# How a nanobody reads a helical, mixed-charge site on a DUF739 domain

The target is a DUF739 domain-containing protein from Eubacteriales, and the binder is a nanobody (VHH) of 122 residues. Everything said here about structure and binding was computed; none of it was measured at the bench.

Target sequence: MNKQLLQSYIVKYDGNQKNLAEALGISLSRLNAKMNCYGGAEFTQSEMAFIKARYGLGDEEFNQIFFANLVS

Starting nanobody: QVQLQESGGGLVQAGGSLRLSCAASGTGYIINLMGWYRQAPGKEREFVATITSGGTAVYADSVKGRFTISRDNAKNTVYLQMNSLKPEDTAVYYCAVTVRRPDDDDDSTDYWGQGTQVTVSS

Residues are numbered sequentially along each chain as shown.

## The site and the starting contacts

The site on the target is built from helices and the loops between them. It offers a nonpolar patch around F50, A49 and A53, three basic residues (R30, K34 and R54), the acidic E47, and a polar loop edge running from G40 to T44 and on to Q45 and S46.

In the starting model, the nanobody covered the nonpolar patch with L33 from CDR1, F47 from the framework, and T50, T52 and V58 from CDR2. CDR3 handled most of the polar work. Its D107 formed a salt bridge with target R30, and the backbone of D105 hydrogen-bonded to the same arginine. S108 hydrogen-bonded to target K34 and E47, while T98 packed against E47. D110 hydrogen-bonded to target T44 and S46 and to the backbone of Q45 and S46. Two binder residues sat at the margins: T56 lightly touched target R54, and D106 lightly touched R30.

Each trial below was built on the best design so far and judged against it.

## CDR1 and the far end of CDR3

Trial 1 made the mutation L33I in CDR1. It was predicted to diminish binding, and the starting design stayed the best. L33 had packed against target S46, E47 and F50; with I33 the model no longer settled on a reliable placement. Leucine and isoleucine are equally greasy, so the likely issue is shape: isoleucine's branch sits closer to the backbone and may fit this spot less well.

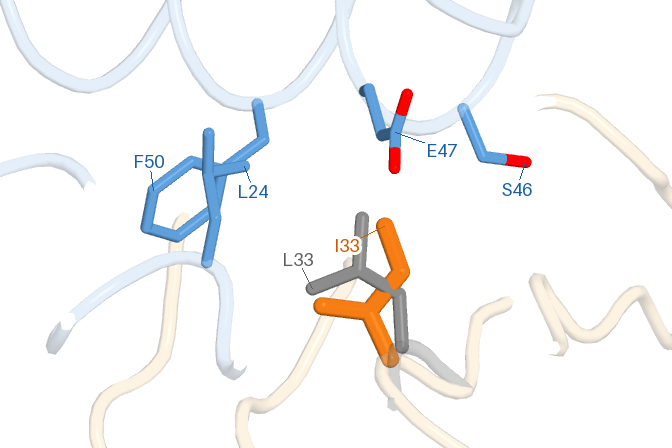
L33I in CDR1, with the variant laid onto the earlier design's pose: old side chain gray, new one orange, and target residues L24, S46, E47 and F50 blue. Only one of the repeated predictions is pictured each time, with dashes for its possible hydrogen bonds; some don't hold up in repeat predictions, and the text doesn't count them.

Trial 2 made T109Q in CDR3. Predicted binding was much weaker, so the mutation was dropped. T109 had only grazed target T44, and Q109 gave no trustworthy placement of the nanobody. So small a contact does not explain so large a loss. Glutamine's greater bulk, next to the important D110, may be part of it.

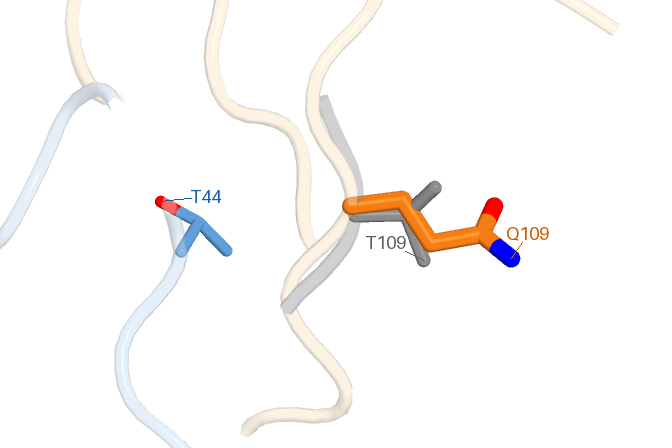
T109Q in CDR3, shown with target residue T44.

Trial 3 made D107S, also in CDR3. The change was computed to be strongly unfavorable and was not kept. D107 had held a salt bridge with target R30. Serine is polar but uncharged, so it cannot replace that attraction, which probably contributed to the loss of a dependable pose.

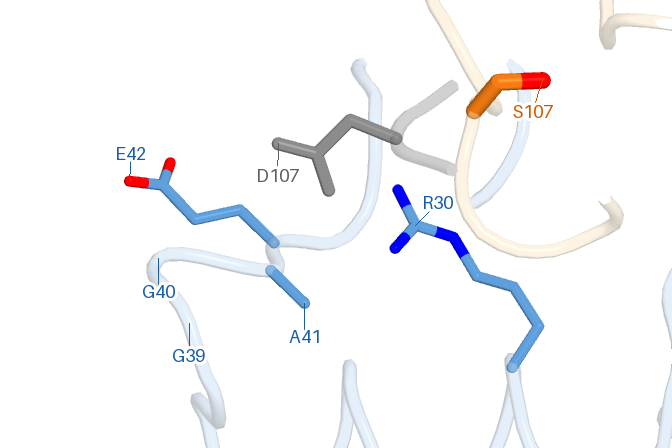
D107S in CDR3, shown with target residues R30, G39, G40, A41 and E42.

Trial 4 made D106W, one position earlier. Predicted binding was about the same, and the best design so far was left unchanged. Both the aspartate and the tryptophan only brushed target R30. A large aromatic ring in place of a negative charge made little difference, which suggests that the side chain at 106 was doing little in this design.

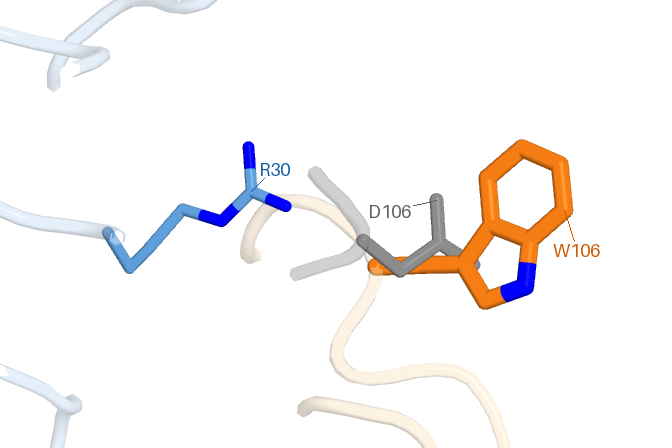
D106W in CDR3, shown with target residue R30.

Trial 5 made S108A in CDR3. It was expected to reduce affinity greatly, and S108 was retained. The serine had hydrogen-bonded to both K34 and E47 on the target. Alanine is nearly the same size but has no hydroxyl, so the loss of those bonds is the simplest explanation for a model that no longer placed the binder with confidence.

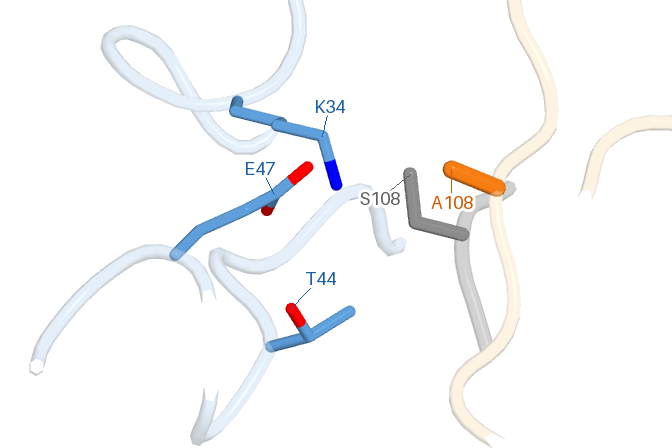
S108A in CDR3, shown with target residues K34, T44 and E47.

## CDR2 and its partners in CDR3

Trial 6 combined V58Y in CDR2 with S108Y in CDR3. The pair was predicted to diminish binding, and neither mutation was carried forward. V58 had packed on target F50, A53 and R54, and S108 had bonded to K34 and E47; the double mutant yielded no convincing pose. Tyrosine is far bulkier than either original residue, so crowding is plausible, but the trial cannot say which change did the harm.

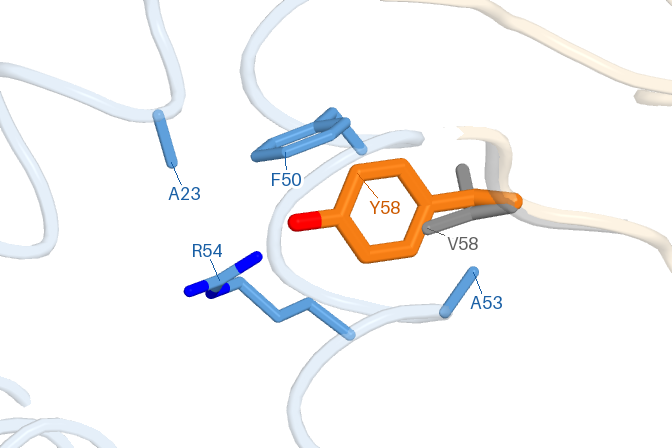
V58Y in CDR2, with the variant laid onto the earlier design's pose and target residues A23, F50, A53 and R54 drawn.

Trial 7 made T56E in CDR2. It was predicted to boost binding by a large margin and became the best design so far. T56 had merely touched target R54, whereas E56 formed a salt bridge with it and also packed on F50. A negative side chain facing an arginine is a natural match. CDR3 gained contacts too: R100 hydrogen-bonded to the backbone of target G25, and D104 bonded to S27 through its side chain and to R30 through its backbone.

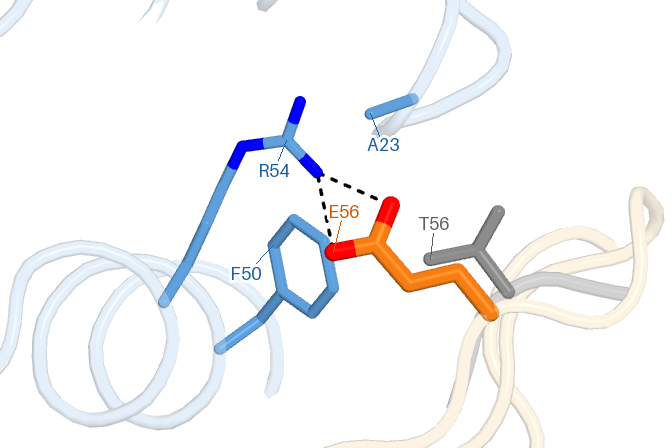
T56E in CDR2, shown with target residues A23, F50 and R54.

Trial 8 made T98G at the start of CDR3. Predicted binding was far weaker, and T98 stayed. The threonine had packed against target E47. Glycine has no side chain to fill that space and also makes the loop more flexible; either could help explain why no firm pose emerged.

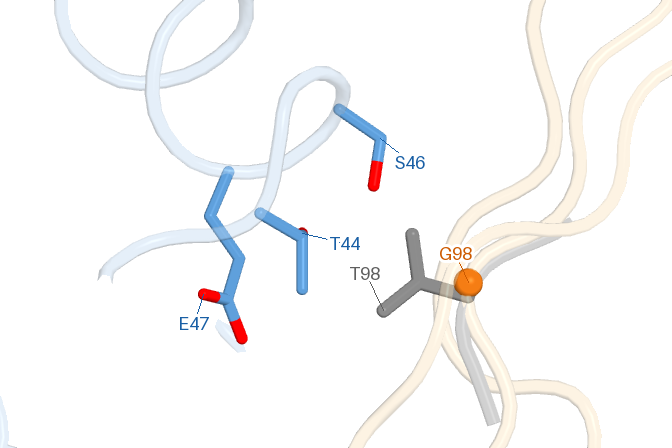
T98G in CDR3, shown with target residues T44, S46 and E47.

Trial 9 made E56N in CDR2. The mutation was computed to be highly unfavorable, and E56 was kept. Asparagine is polar but neutral, so the salt bridge with target R54 disappeared, leaving only a light touch on F50. The two bonds from D104 to target S27 and R30 were lost as well. Polarity alone, it seems, was not enough opposite this arginine.

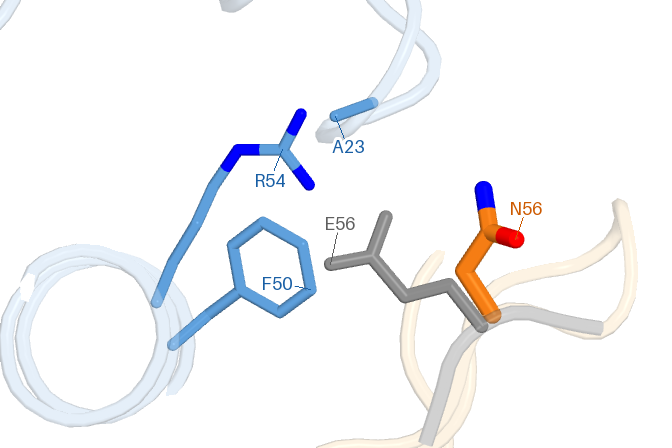
E56N in CDR2, shown with target residues A23, F50 and R54.

Trial 10 made D107M in CDR3. It was expected to reduce affinity, and the best design so far was unchanged. By this stage D107 was paired with target K34 rather than R30, and its side chain also hydrogen-bonded to the backbone of E42. M107 only skimmed R30. The neighboring D106 picked up a salt bridge with R30, but D104 lost its bond to S27. Methionine has the length to reach the surface but no charge to offer a lysine, and the new D106 contact apparently did not compensate.

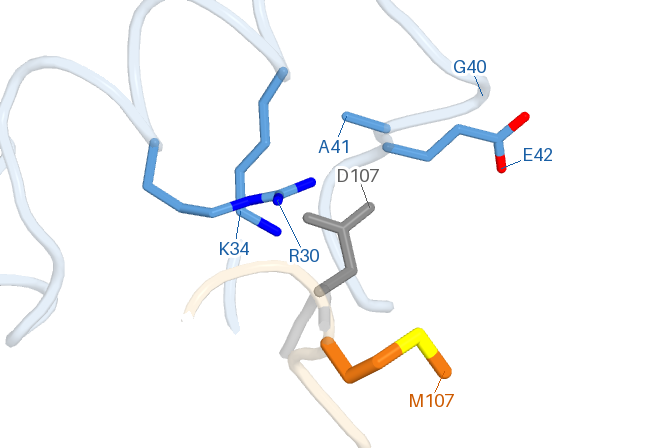
D107M in CDR3, shown with target residues R30, K34, G40, A41 and E42.

Trial 11 made V58E in CDR2. Predicted binding was much weaker, so V58 remained. The valine had packed on target F50, A53 and R54. E58 instead formed a salt bridge with K52, in a model where the nanobody sat differently on the target. Placing a charge where a nonpolar side chain had been buried against F50 and A53 probably disfavored the original arrangement.

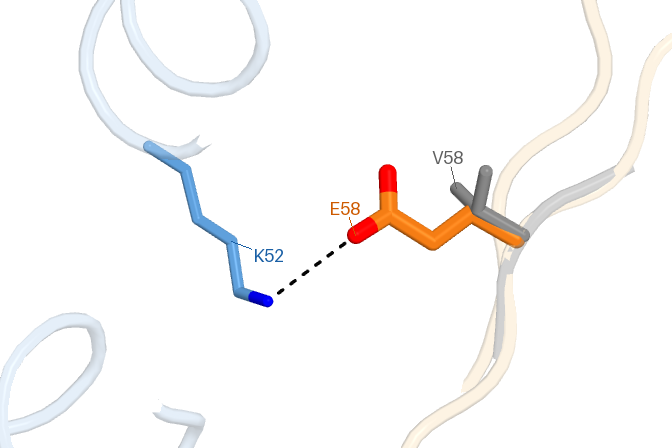
V58E in CDR2, with the old binder laid onto the new pose and target residue K52 drawn.

## CDR3 from position 106 to 108

Trial 12 combined D106G with S108T. Together they were predicted to boost binding, and both were carried into the new best design. T108 hydrogen-bonded to target K34 and E47, where S108 had most recently reached only E47. The backbone of G106 bonded to R30. In exchange, the D104 bonds to S27 and R30 and the D107 salt bridge with K34 were lost. Threonine keeps serine's hydroxyl, which fits the retained bonding, but the gain belongs to the pair and cannot be divided between them.

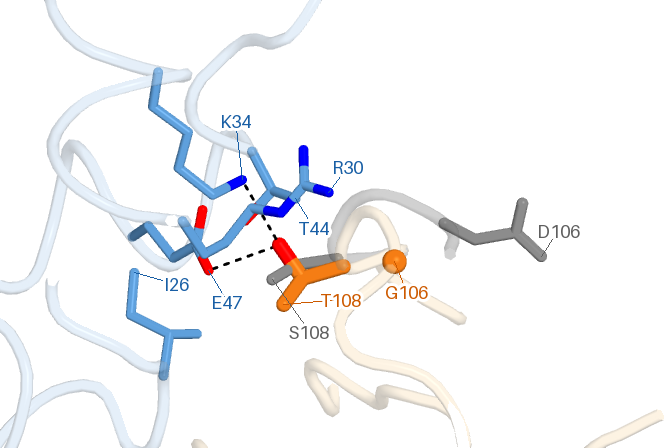
S108T and D106G in CDR3, shown with target residues I26, R30, K34, T44 and E47.

Trial 13 made T108G. The outcome was computed to be strongly unfavorable, and T108 was kept. G108 only grazed target T44, and the bonds to K34 and E47 were gone. D107 regained its salt bridge with K34, along with contacts to A41 and the backbone of E42, yet E56 no longer packed on F50, nor T98 on E47. Glycine has no hydroxyl, and the recovered D107 contacts evidently did not make up for what was missing.

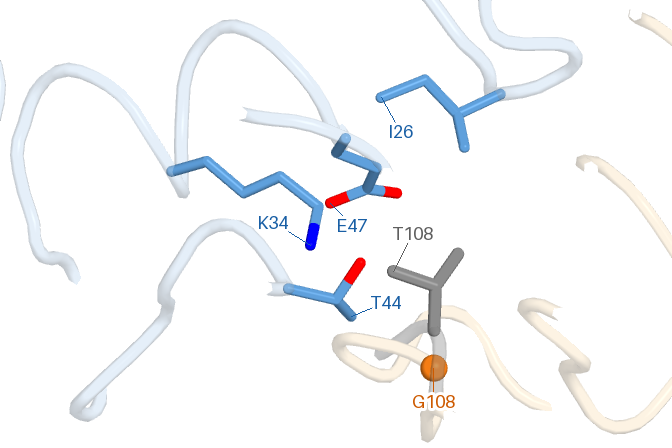
T108G in CDR3, shown with target residues I26, K34, T44 and E47.

Trial 14 combined E56T in CDR2 with G106D in CDR3, restoring the starting residue at both positions. Predicted binding was weaker, and neither reversal was adopted. T56 gave up the salt bridge with target R54 and the packing on F50, while D106 lightly touched S27 and R30 in place of glycine's backbone bond to R30. Losing the glutamate's charge is a likely contributor, though the two changes were not tested separately here.

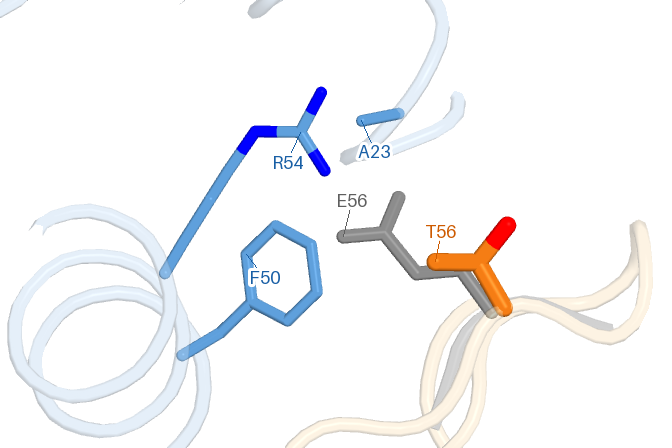
E56T in CDR2, shown with target residues A23, F50 and R54.

Trial 15 made G106K in CDR3. It was predicted to boost binding and became the best design so far. K106 itself did little, only brushing target R30, and the backbone bond from G106 was lost. The visible gains were next door: D107 again formed a salt bridge with K34, packed on A41 and hydrogen-bonded to the backbone of E42. The benefit may therefore be indirect, since two positive side chains, K106 and R30, would not be expected to attract each other.

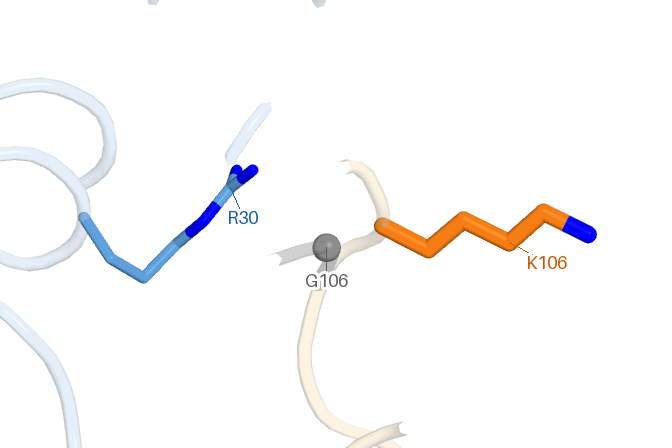
G106K in CDR3, shown with target residue R30.

Trial 16 made T108L in CDR3. It was expected to reduce affinity sharply, and T108 was retained. The bonds to target K34 and E47 vanished, and the model moved the nanobody so that L108 only grazed K3 and Q17. Leucine cannot form side-chain hydrogen bonds, which makes it a poor substitute between a lysine and a glutamate.

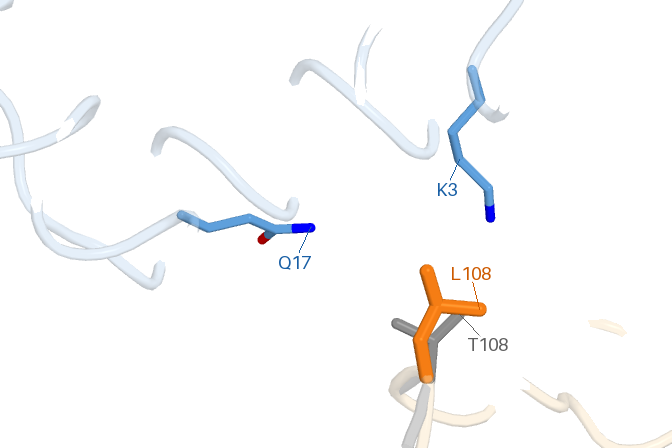
T108L in CDR3, with the old binder laid onto the new pose and target residues K3 and Q17 drawn.

## The start of CDR2

Trial 17 made T50D in CDR2. Predicted binding was far weaker, and the mutation was rejected. T50 had only lightly touched target F50, and D50 left the model without a credible pose. A negative charge beside an aromatic ring, with no basic partner seen for it, is a reasonable suspect, although the slight original contact does not fully account for the size of the drop.

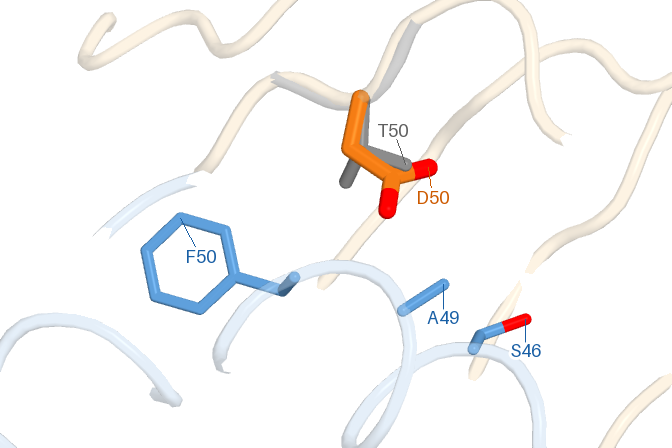
T50D in CDR2, with the variant laid onto the earlier design's pose and target residues S46, A49 and F50 drawn.

## The final design

The best design overall was the one from trial 15, which differs from the starting nanobody by T56E, D106K and S108T. Its predicted binding is far stronger than the start's, and its modelled interface is confident.

Final nanobody: QVQLQESGGGLVQAGGSLRLSCAASGTGYIINLMGWYRQAPGKEREFVATITSGGEAVYADSVKGRFTISRDNAKNTVYLQMNSLKPEDTAVYYCAVTVRRPDDDKDTTDYWGQGTQVTVSS

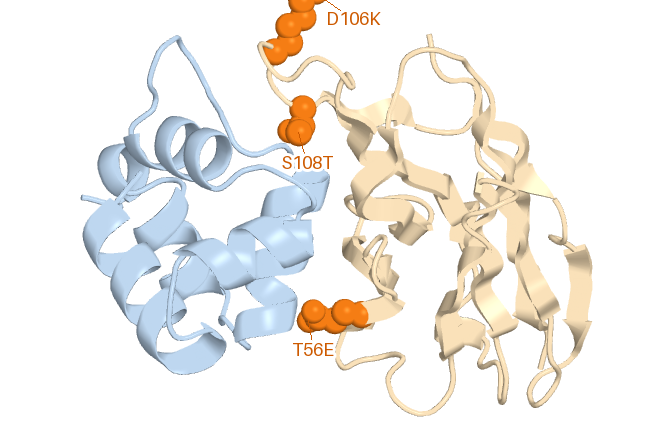
The whole final complex, with the target pale blue, the binder pale orange, and the side chains that differ from the start shown as orange spheres.

## What this target wants from a binder

The predictions favor a nonpolar core around target F50, A49 and A53, ringed by well-matched polar contacts. L33, F47, T52 and V58 of the binder supply the core. L33 did not tolerate even isoleucine, and at 58 glutamate was strongly unfavorable; tyrosine there also failed, but only alongside S108Y. Position 50 should not carry an aspartate.

Around that core, charge needs a partner. Position 56 wants glutamate, facing R54: asparagine was much worse, and threonine was worse both at the start and when restored together with G106D. Position 107 wants aspartate, which paired with R30 or K34 depending on the design; serine and methionine both fell short.

Position 108 wants a small side chain with a hydroxyl, able to bond with K34 and E47. Alanine, glycine and leucine were all far worse, and threonine is favored over serine only as part of a pair with D106G. Position 106 is more permissive: tryptophan matched aspartate, and lysine improved on glycine, perhaps by helping D107. T98 should not be cut back to glycine, nor T109 enlarged to glutamine. D110, never varied, held its bonds to T44, Q45 and S46 from start to finish and is best left alone.